Client: What is the target?

Consultant: A PPM-type phosphatase domain-containing protein from Actinomycetes, possibly just one domain of it.

Client: The target sequence is MRPATRSATASHIGLVYDHNEDCAYTGRRLFAIADGVGGEAAGEVASALAIEAVRAADTRTPRLDALVADASRRLAAAVDAEPAHAGMATTLTVLAPERDAVRLAHLGDSRAYRLRDAELTQLTRDDTFVQQLVESGHLAAADIPRHPHRSVVTRVLDGRPVPAWHARLPATPGDRYLLCSDGLSDAASADDIADVLRDEPSPRRAADRLIELALAGGGPDNVTVVVVDLEPVRRWPWHR

The starting minibinder, of 71 residues, is MKRYEDLTPEEKKEFEKAKKEIKELFAGDNISEVQVSRRFFQVLAENPDLMDLYKKGYKAYKKKHPEQFNQ

This is the structural model for those sequences.
């Protein structure tokens, strides 16, 4: 039996760019965000193709490994059909709630967070060049914001075979999940994000407030959020 | 991560291209204006020798251009 969910999505172009290369999905069993990357308009094609694969996989029993492979094939086919799309890429983060767990698939520097018992936890690792520098001891984490290549994503969907990070994590009713593009995490602190998520019981209001938070932080990039609440599975003893 | 000796001929070609791109990246006056591909950074991430070369170049560049890092 799958858990009941409430969800909302909000997206904004930001205050710097003149088009939005983010794409999001909220469906019956799957929730996702894709952030088109690269310096070209093909990023919006890439993010849309990844989300089409998510939509196609939104069945009674979603298979996240097959979904990622399908997204990769769609991108490869699009580059083969139009070589001008060479270099297009996208992040992809997918959340699949199950009875007592959530499953995740992740490529890139979009993020998944969980709010549980008023504590916000980042669930995904950023697939960025600077993250690897930090992990190898070549950069202090505090120095990431000033690094000239801080926005470079090294693991993405670009049509090449790439293994996604997968996880199955315990979940319980009352858990709240946030999927976001880096337009939020670059513009707002984790503490401020946590405050919005704690203060807004409605996923719709939480999503809208997170967009406002990113714009108040300068709106440096496209910003997209998906908020997902796990609800109790209801059994009515007198209607059995 | 792979060692150079273990790379295929195509991987060696990418390695040598990335090595040249590291030098070009740090040769100019504004690192943010140098156009390099995502593939360049992926090759660096996969090859410890290139990552070390990048680190050395970055350290020297930062010393030469401290104004670009004071924020």
């Amino acid at each position: 039996m799958r858990p009941a969910t409430r969800s909302a999505t909000a997206s904004h172009i930001g205050l710097v760019y003149d088009h939005n290369e983010d794409c999001a999905y909220t469906g019956r069993r799957l929730f996702a965000i894709a952030d088109g990357v690269g310096g070209e308009a093909a990023g919006e094609v890439a993010s849309a193709l990844a989300i089409e694969a998510v939509r196609a996989a939104d069945t009674r029993t979603p298979r996240l490994d097959a979904l990622v492979a399908d997204a990769s094939r769609r991108l490869a086919a699009a580059v083969d059909a139009e070589p001008a799309h060479a270099g297009m890429a996208t992040t992809l983060t997918v959340l699949a709630p199950e009875r007592d767990a959530v499953r995740l698939a992740h490529l890139g520097d979009s993020r998944a967070y969980r709010l549980r018992d008023a504590e916000l936890t980042q669930l995904t690792r950023d697939d960025t060049f600077v993250q690897q520098l930090v992990e190898s001891g070549h950069l202090a984490a505090a120095d990431i914001p000033r690094h000239p290549h801080r926005s470079v994503v090294t693991r993405v969907l670009d049509g090449r075979p790439v293994p996604a990070w997968h996880a199955r994590l315990p979940a319980t009713p009352g858990d709240r999940y946030l999927l976001c593009s880096d337009g939020l995490s670059d513009a707002a602190s984790a503490d401020d994000i946590a405050d919005v998520l704690r203060d807004e019981p409605s996923p719709r209001r939480a999503a809208d407030r997170l967009i406002e938070l990113a714009l108040a932080g300068g709106g440096p990039d496209n910003v997209t959020v998906v908020v997902v609440d796990l609800e109790p599975v209801r059994r009515w003893p007198w209607h059995r | 991560m792979k060692r150079y000796e273990d790379l295929t001929p195509e991987e060696k070609k990418e390695f040598e291209k990335a090595k040249k791109e590291i030098k070009e990246l740090f040769a100019g006056d504004n690192i943010s204006e140098v156009q390099v591909s995502r593939r360049f950074f992926q090759v660096l991430a996969e090859n410890p020798d290139l990552m070390d070369l990048y680190k050395k170049g970055y350290k020297a560049y930062k010393k030469k251009h401290p104004e670009q890092f004071n924020q």

Where is the site?

Consultant: It centres on the target's helical Phe129, Gln132 and Leu133, and loop residues including His138, His147, Pro148, His149, Val152, Val153 and Thr154. Every structure and outcome here is predicted, and none is measured. Each design alters the incumbent, the best binder so far.

Client: Take phenylalanine in place of Leu44 and histidine in place of Tyr58. Leu44, in the binder's second helix, touches target Phe129; Tyr58, in its third, touches target His147 and Pro148. What affinity change is expected?

Consultant: A large decrease, with no reliable pose. Phenylalanine may crowd its neighbours, or histidine may cover the target's proline poorly; either could be responsible.

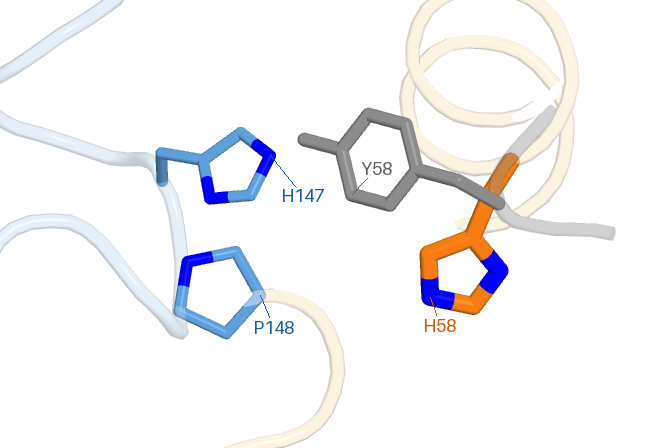
Histidine in place of Tyr58, overlaid on the earlier pose by target His147 and Pro148, with old side chain gray, new orange and target blue. Only one of the repeated predictions is pictured each time, with dashes for its possible hydrogen bonds; only those that persist from model to model count as bonds in the text.

Client: Consider tyrosine in place of Phe41 and lysine in place of Ala45, both in the second helix. Phe41 contacts target Phe129, His149 and Val152; Ala45's backbone hydrogen-bonds to target Gln132. Does this hurt predicted binding?

Consultant: Yes, severely, leaving the binder's placement uncertain. A long, charged lysine may fit badly where alanine sat, though this pair alone cannot show that.

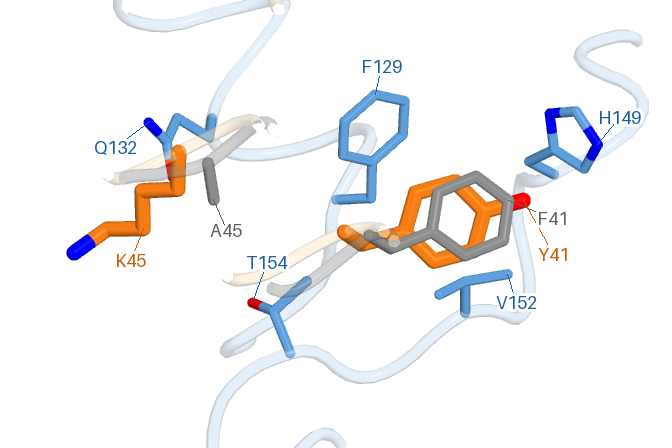
Tyrosine 41 and lysine 45, overlaid on the earlier pose near target Phe129, Gln132 and His149.

Client: Now methionine in place of Gln42, which hydrogen-bonds to target Thr154's backbone, and isoleucine in place of Phe69, a loop residue against target Pro148. True or false: predicted binding changes very little.

Consultant: False; it deteriorates sharply, and no dependable pose emerges. Methionine cannot donate glutamine's hydrogen bond, which may be the cause.

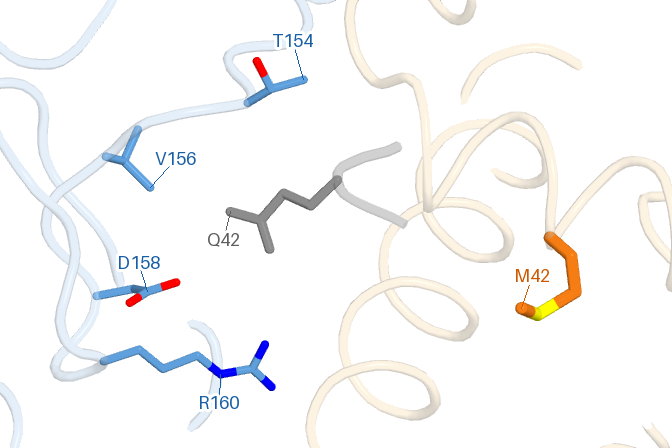
Methionine in place of Gln42, overlaid on the earlier pose near target Thr154.

Client: How would you categorise tyrosine in place of Phe41 with serine in place of Lys55? The phenylalanine meets target Phe129, His149 and Val152; the third-helix lysine hydrogen-bonds to target His138.

Consultant: Affinity-enhancing, by prediction, so this becomes the incumbent. Tyrosine keeps the ring's contacts and adds a hydrogen bond to target His149. Serine still bonds to target His138, now joined by binder Asp52. Either substitution may help, and lysine at 45 now looks the likelier cause of the earlier loss.

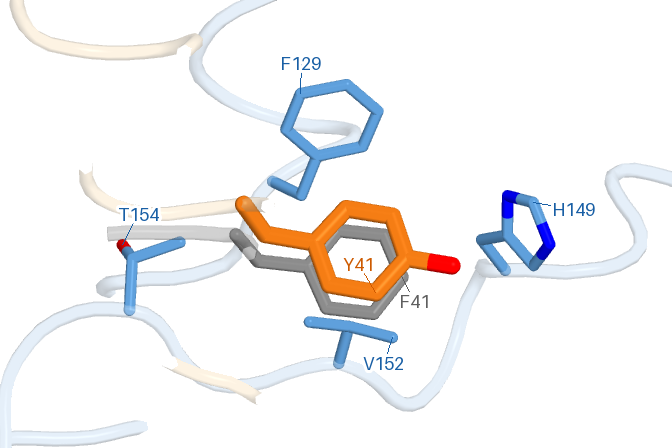
Tyrosine in place of Phe41, with target Phe129, His149 and Val152.

Client: Which way does binding move with isoleucine in place of Tyr54 and leucine in place of Tyr58? Tyr54 lies against target Phe129 and Leu133 and hydrogen-bonds to His149; Tyr58 covers target His147 and Pro148.

Consultant: Steeply downward in the predictions, with no trustworthy pose. Greasy side chains apparently cannot replace both flat rings and Tyr54's hydroxyl.

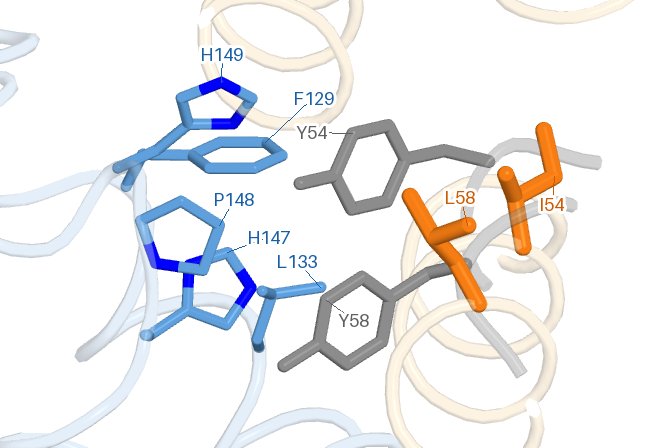
Isoleucine 54 and leucine 58, overlaid on the earlier pose near target Phe129, Pro148 and His149.

Client: What change is expected from isoleucine in place of Ala45, beside target Gln132, and tyrosine in place of Phe69, against target Pro148?

Consultant: None to speak of, so the incumbent stays. Isoleucine also reaches target Phe129 and Thr154, while tyrosine only grazes target Arg146 and Pro148. Position 45 seems to accept some hydrophobic bulk.

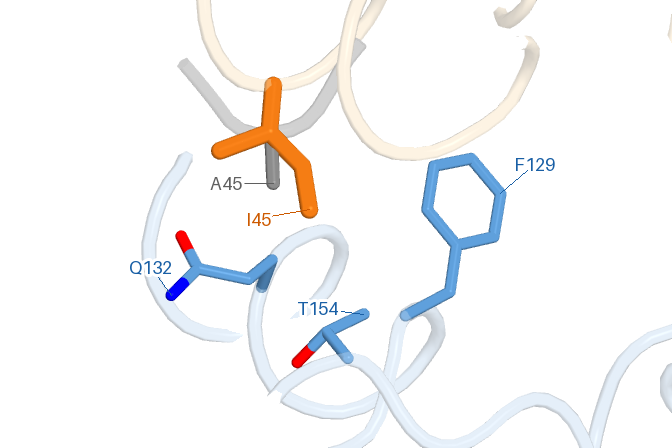
Isoleucine in place of Ala45, with target Phe129, Gln132 and Thr154.

Client: In the second helix, Arg38 touches target Val153 and Val156, and Tyr41 contacts target Phe129, His149 and Val152. Does methionine in place of Arg38, with arginine in place of Tyr41, hurt?

Consultant: Yes, predicted binding falls greatly, and the pose is doubtful. Putting a charge among those largely nonpolar neighbours at 41 is plausibly costly, though losing Arg38 could contribute.

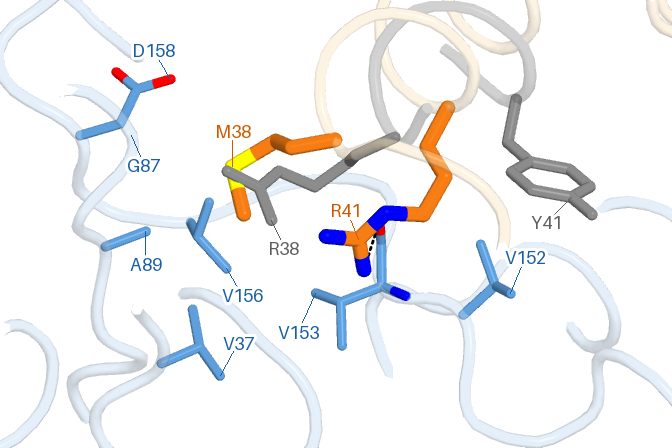
Methionine 38 and arginine 41, with target Val152, Val153 and Val156.

Client: Take alanine in place of Tyr54 and glutamine in place of Tyr58, whose rings span target Phe129, Leu133 and His147 through His149. True or false: predicted binding barely changes.

Consultant: False; it drops heavily, without a convincing pose. Smaller or polar replacements also fare badly, suggesting that at least one ring is needed.

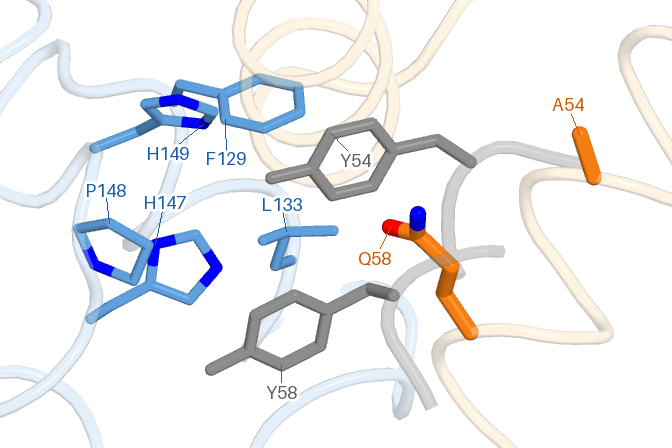
Alanine 54 and glutamine 58, overlaid on the earlier pose near target Phe129, Pro148 and His149.

Client: Categorise arginine in place of Gln42, the partner of target Thr154's backbone, with tyrosine in place of Phe69, beside target Pro148.

Consultant: Predicted to be affinity-reducing. Arginine loses the hydrogen bond and brings positive charge near target Arg160; tyrosine just brushes target Pro148. Since that tyrosine also appears in a neutral design, arginine is the likelier cause.

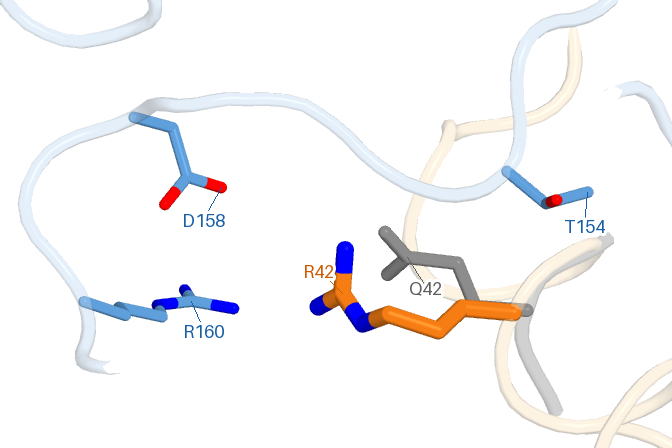
Arginine in place of Gln42, with target Thr154 and Arg160.

Client: Which direction for proline in place of Tyr41, hydrogen-bonded to target His149, and valine in place of Ala45, against target Gln132?

Consultant: Far downward, as modelled. Valine keeps its contact, but proline loses target His149, and binder Gln42 loses its backbone bond to the target. Proline probably also distorts the helix.

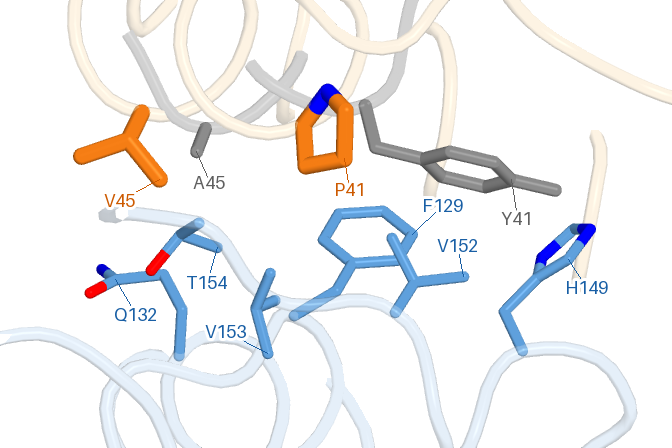
Proline 41 and valine 45, with target Phe129, Gln132 and His149.

Client: What is expected from lysine in place of Val36, a loop residue without lasting target contact, and glutamine in place of Phe69, against target Pro148?

Consultant: An increase in affinity, and both substitutions carry forward. Lysine makes no consistent contact, glutamine skims target Arg146, and binder Tyr54 gains target His147. These contacts do not clearly explain the gain.

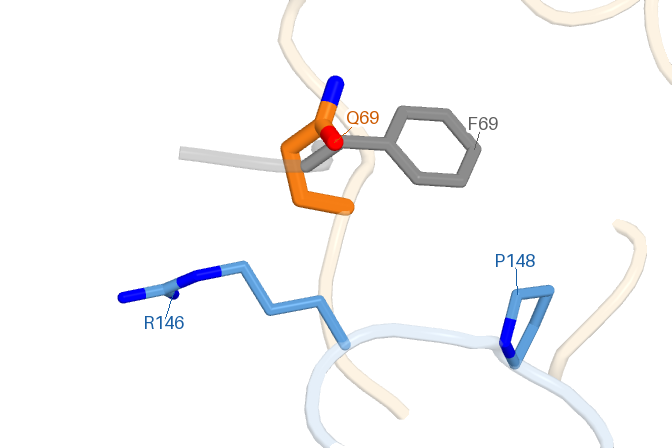
Glutamine in place of Phe69, with target Arg146 and Pro148.

Client: Tyr41 bonds to target His149, and third-helix Asp52 now only grazes target His138. Does valine in place of Tyr41, with glutamate in place of Asp52, hurt predicted binding?

Consultant: Yes, badly. Glutamate rests against target His138. Valine keeps target Phe129 and Val152 but misses His149, and binder Arg38 and Gln42 lose packing. Valine is probably too short.

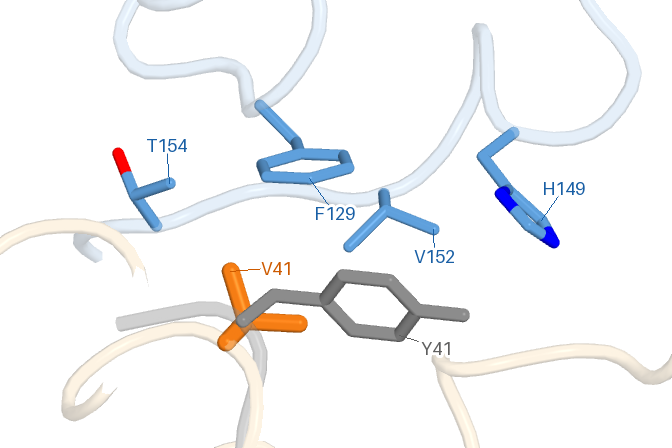
Valine in place of Tyr41, with target Phe129, His149 and Val152.

Client: Consider phenylalanine in place of Tyr41 and lysine in place of Ser55, residues that hydrogen-bond to target His149 and His138 respectively. True or false: predicted binding changes little.

Consultant: False; it deteriorates. Both restored residues touch their histidines without hydrogen-bonding. This supports the tyrosine and serine pair, without separating their contributions.

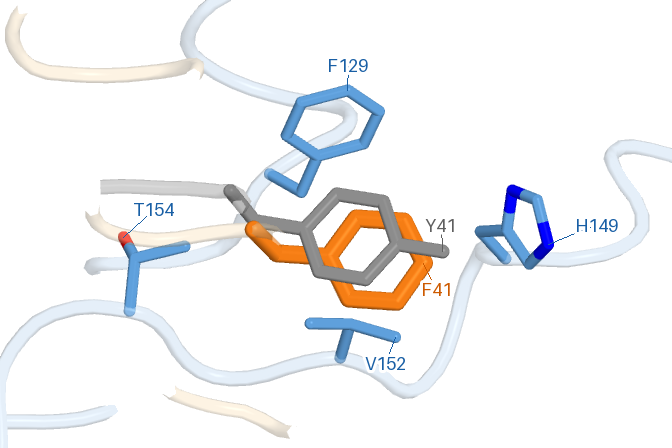
Phenylalanine in place of Tyr41, with target Phe129, His149 and Val152.

Client: Categorise glycine in place of Ser32, a loop residue grazing target Pro148, with valine in place of Pro48, a third-helix residue lacking persistent target contact.

Consultant: Affinity-enhancing in the predictions, giving a new incumbent. Neither position gains contacts, so the reason is unclear; the binder's backbone may settle more favorably.

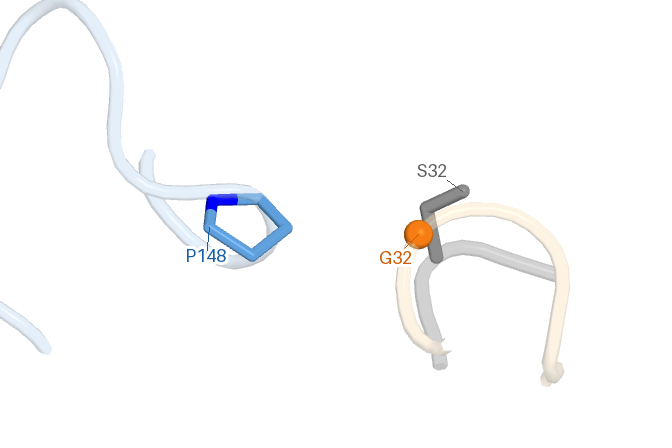
Glycine in place of Ser32, with target Pro148.

Client: Which direction for glutamate in place of third-helix Lys63, which makes no regular target contact, and aspartate in place of loop residue Asn70, which brushes target Arg146?

Consultant: No directional change is predicted, and the incumbent stands. Aspartate forms a salt bridge with target Arg146, while glutamate stays uninvolved. Water may compete too well for such a peripheral charge pair.

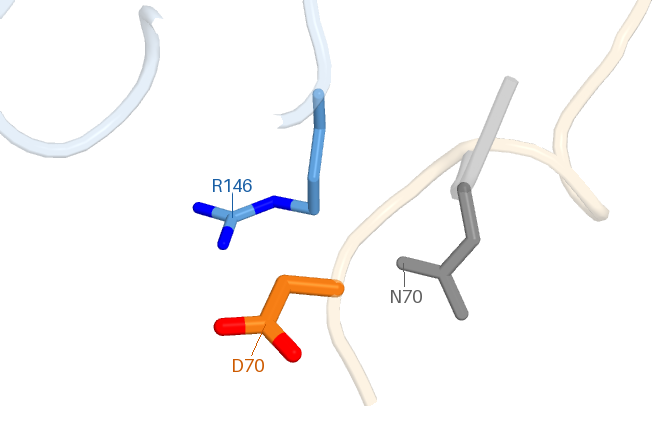
Aspartate in place of Asn70 near target Arg146, with the old binder overlaid on the new pose.

Client: Which design is best overall?

Consultant: The one carrying Gly32, Lys36, Tyr41, Val48, Ser55 and Gln69. It is predicted to bind far better than the start, with a confidently modelled interface.

Its sequence is MKRYEDLTPEEKKEFEKAKKEIKELFAGDNIGEVQKSRRFYQVLAENVDLMDLYSKGYKAYKKKHPEQQNQ

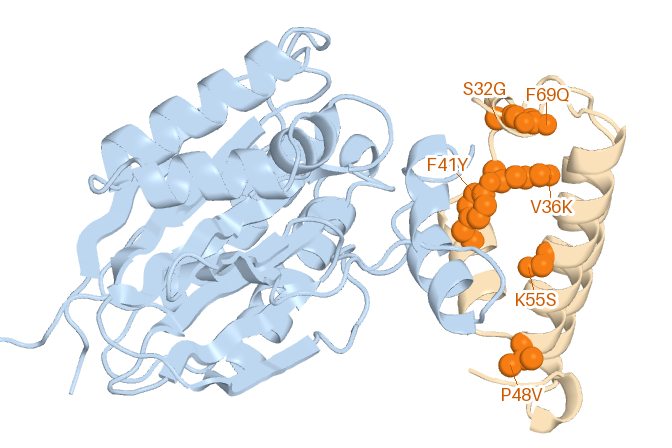
The final complex, target pale blue and binder pale orange, with side chains differing from the start as orange spheres.

Client: What does this target want from a binder?

Consultant: The predictions favor tyrosines at binder positions 41 and 54, each packing against target Phe129 and hydrogen-bonding to His149, with Tyr58 over target His147 and Pro148. They favor Gln42 for target Thr154's backbone, Ser55 for target His138, and retaining Arg38 by the target's valines and Leu44 against its Phe129. Position 45 suits alanine or isoleucine, and 69 needs no ring.

They disfavor short, charged or helix-breaking residues at 41, methionine or arginine at 42, lysine at 45, and removing both third-helix tyrosine rings. Because substitutions come in pairs, each single-position preference remains an inference.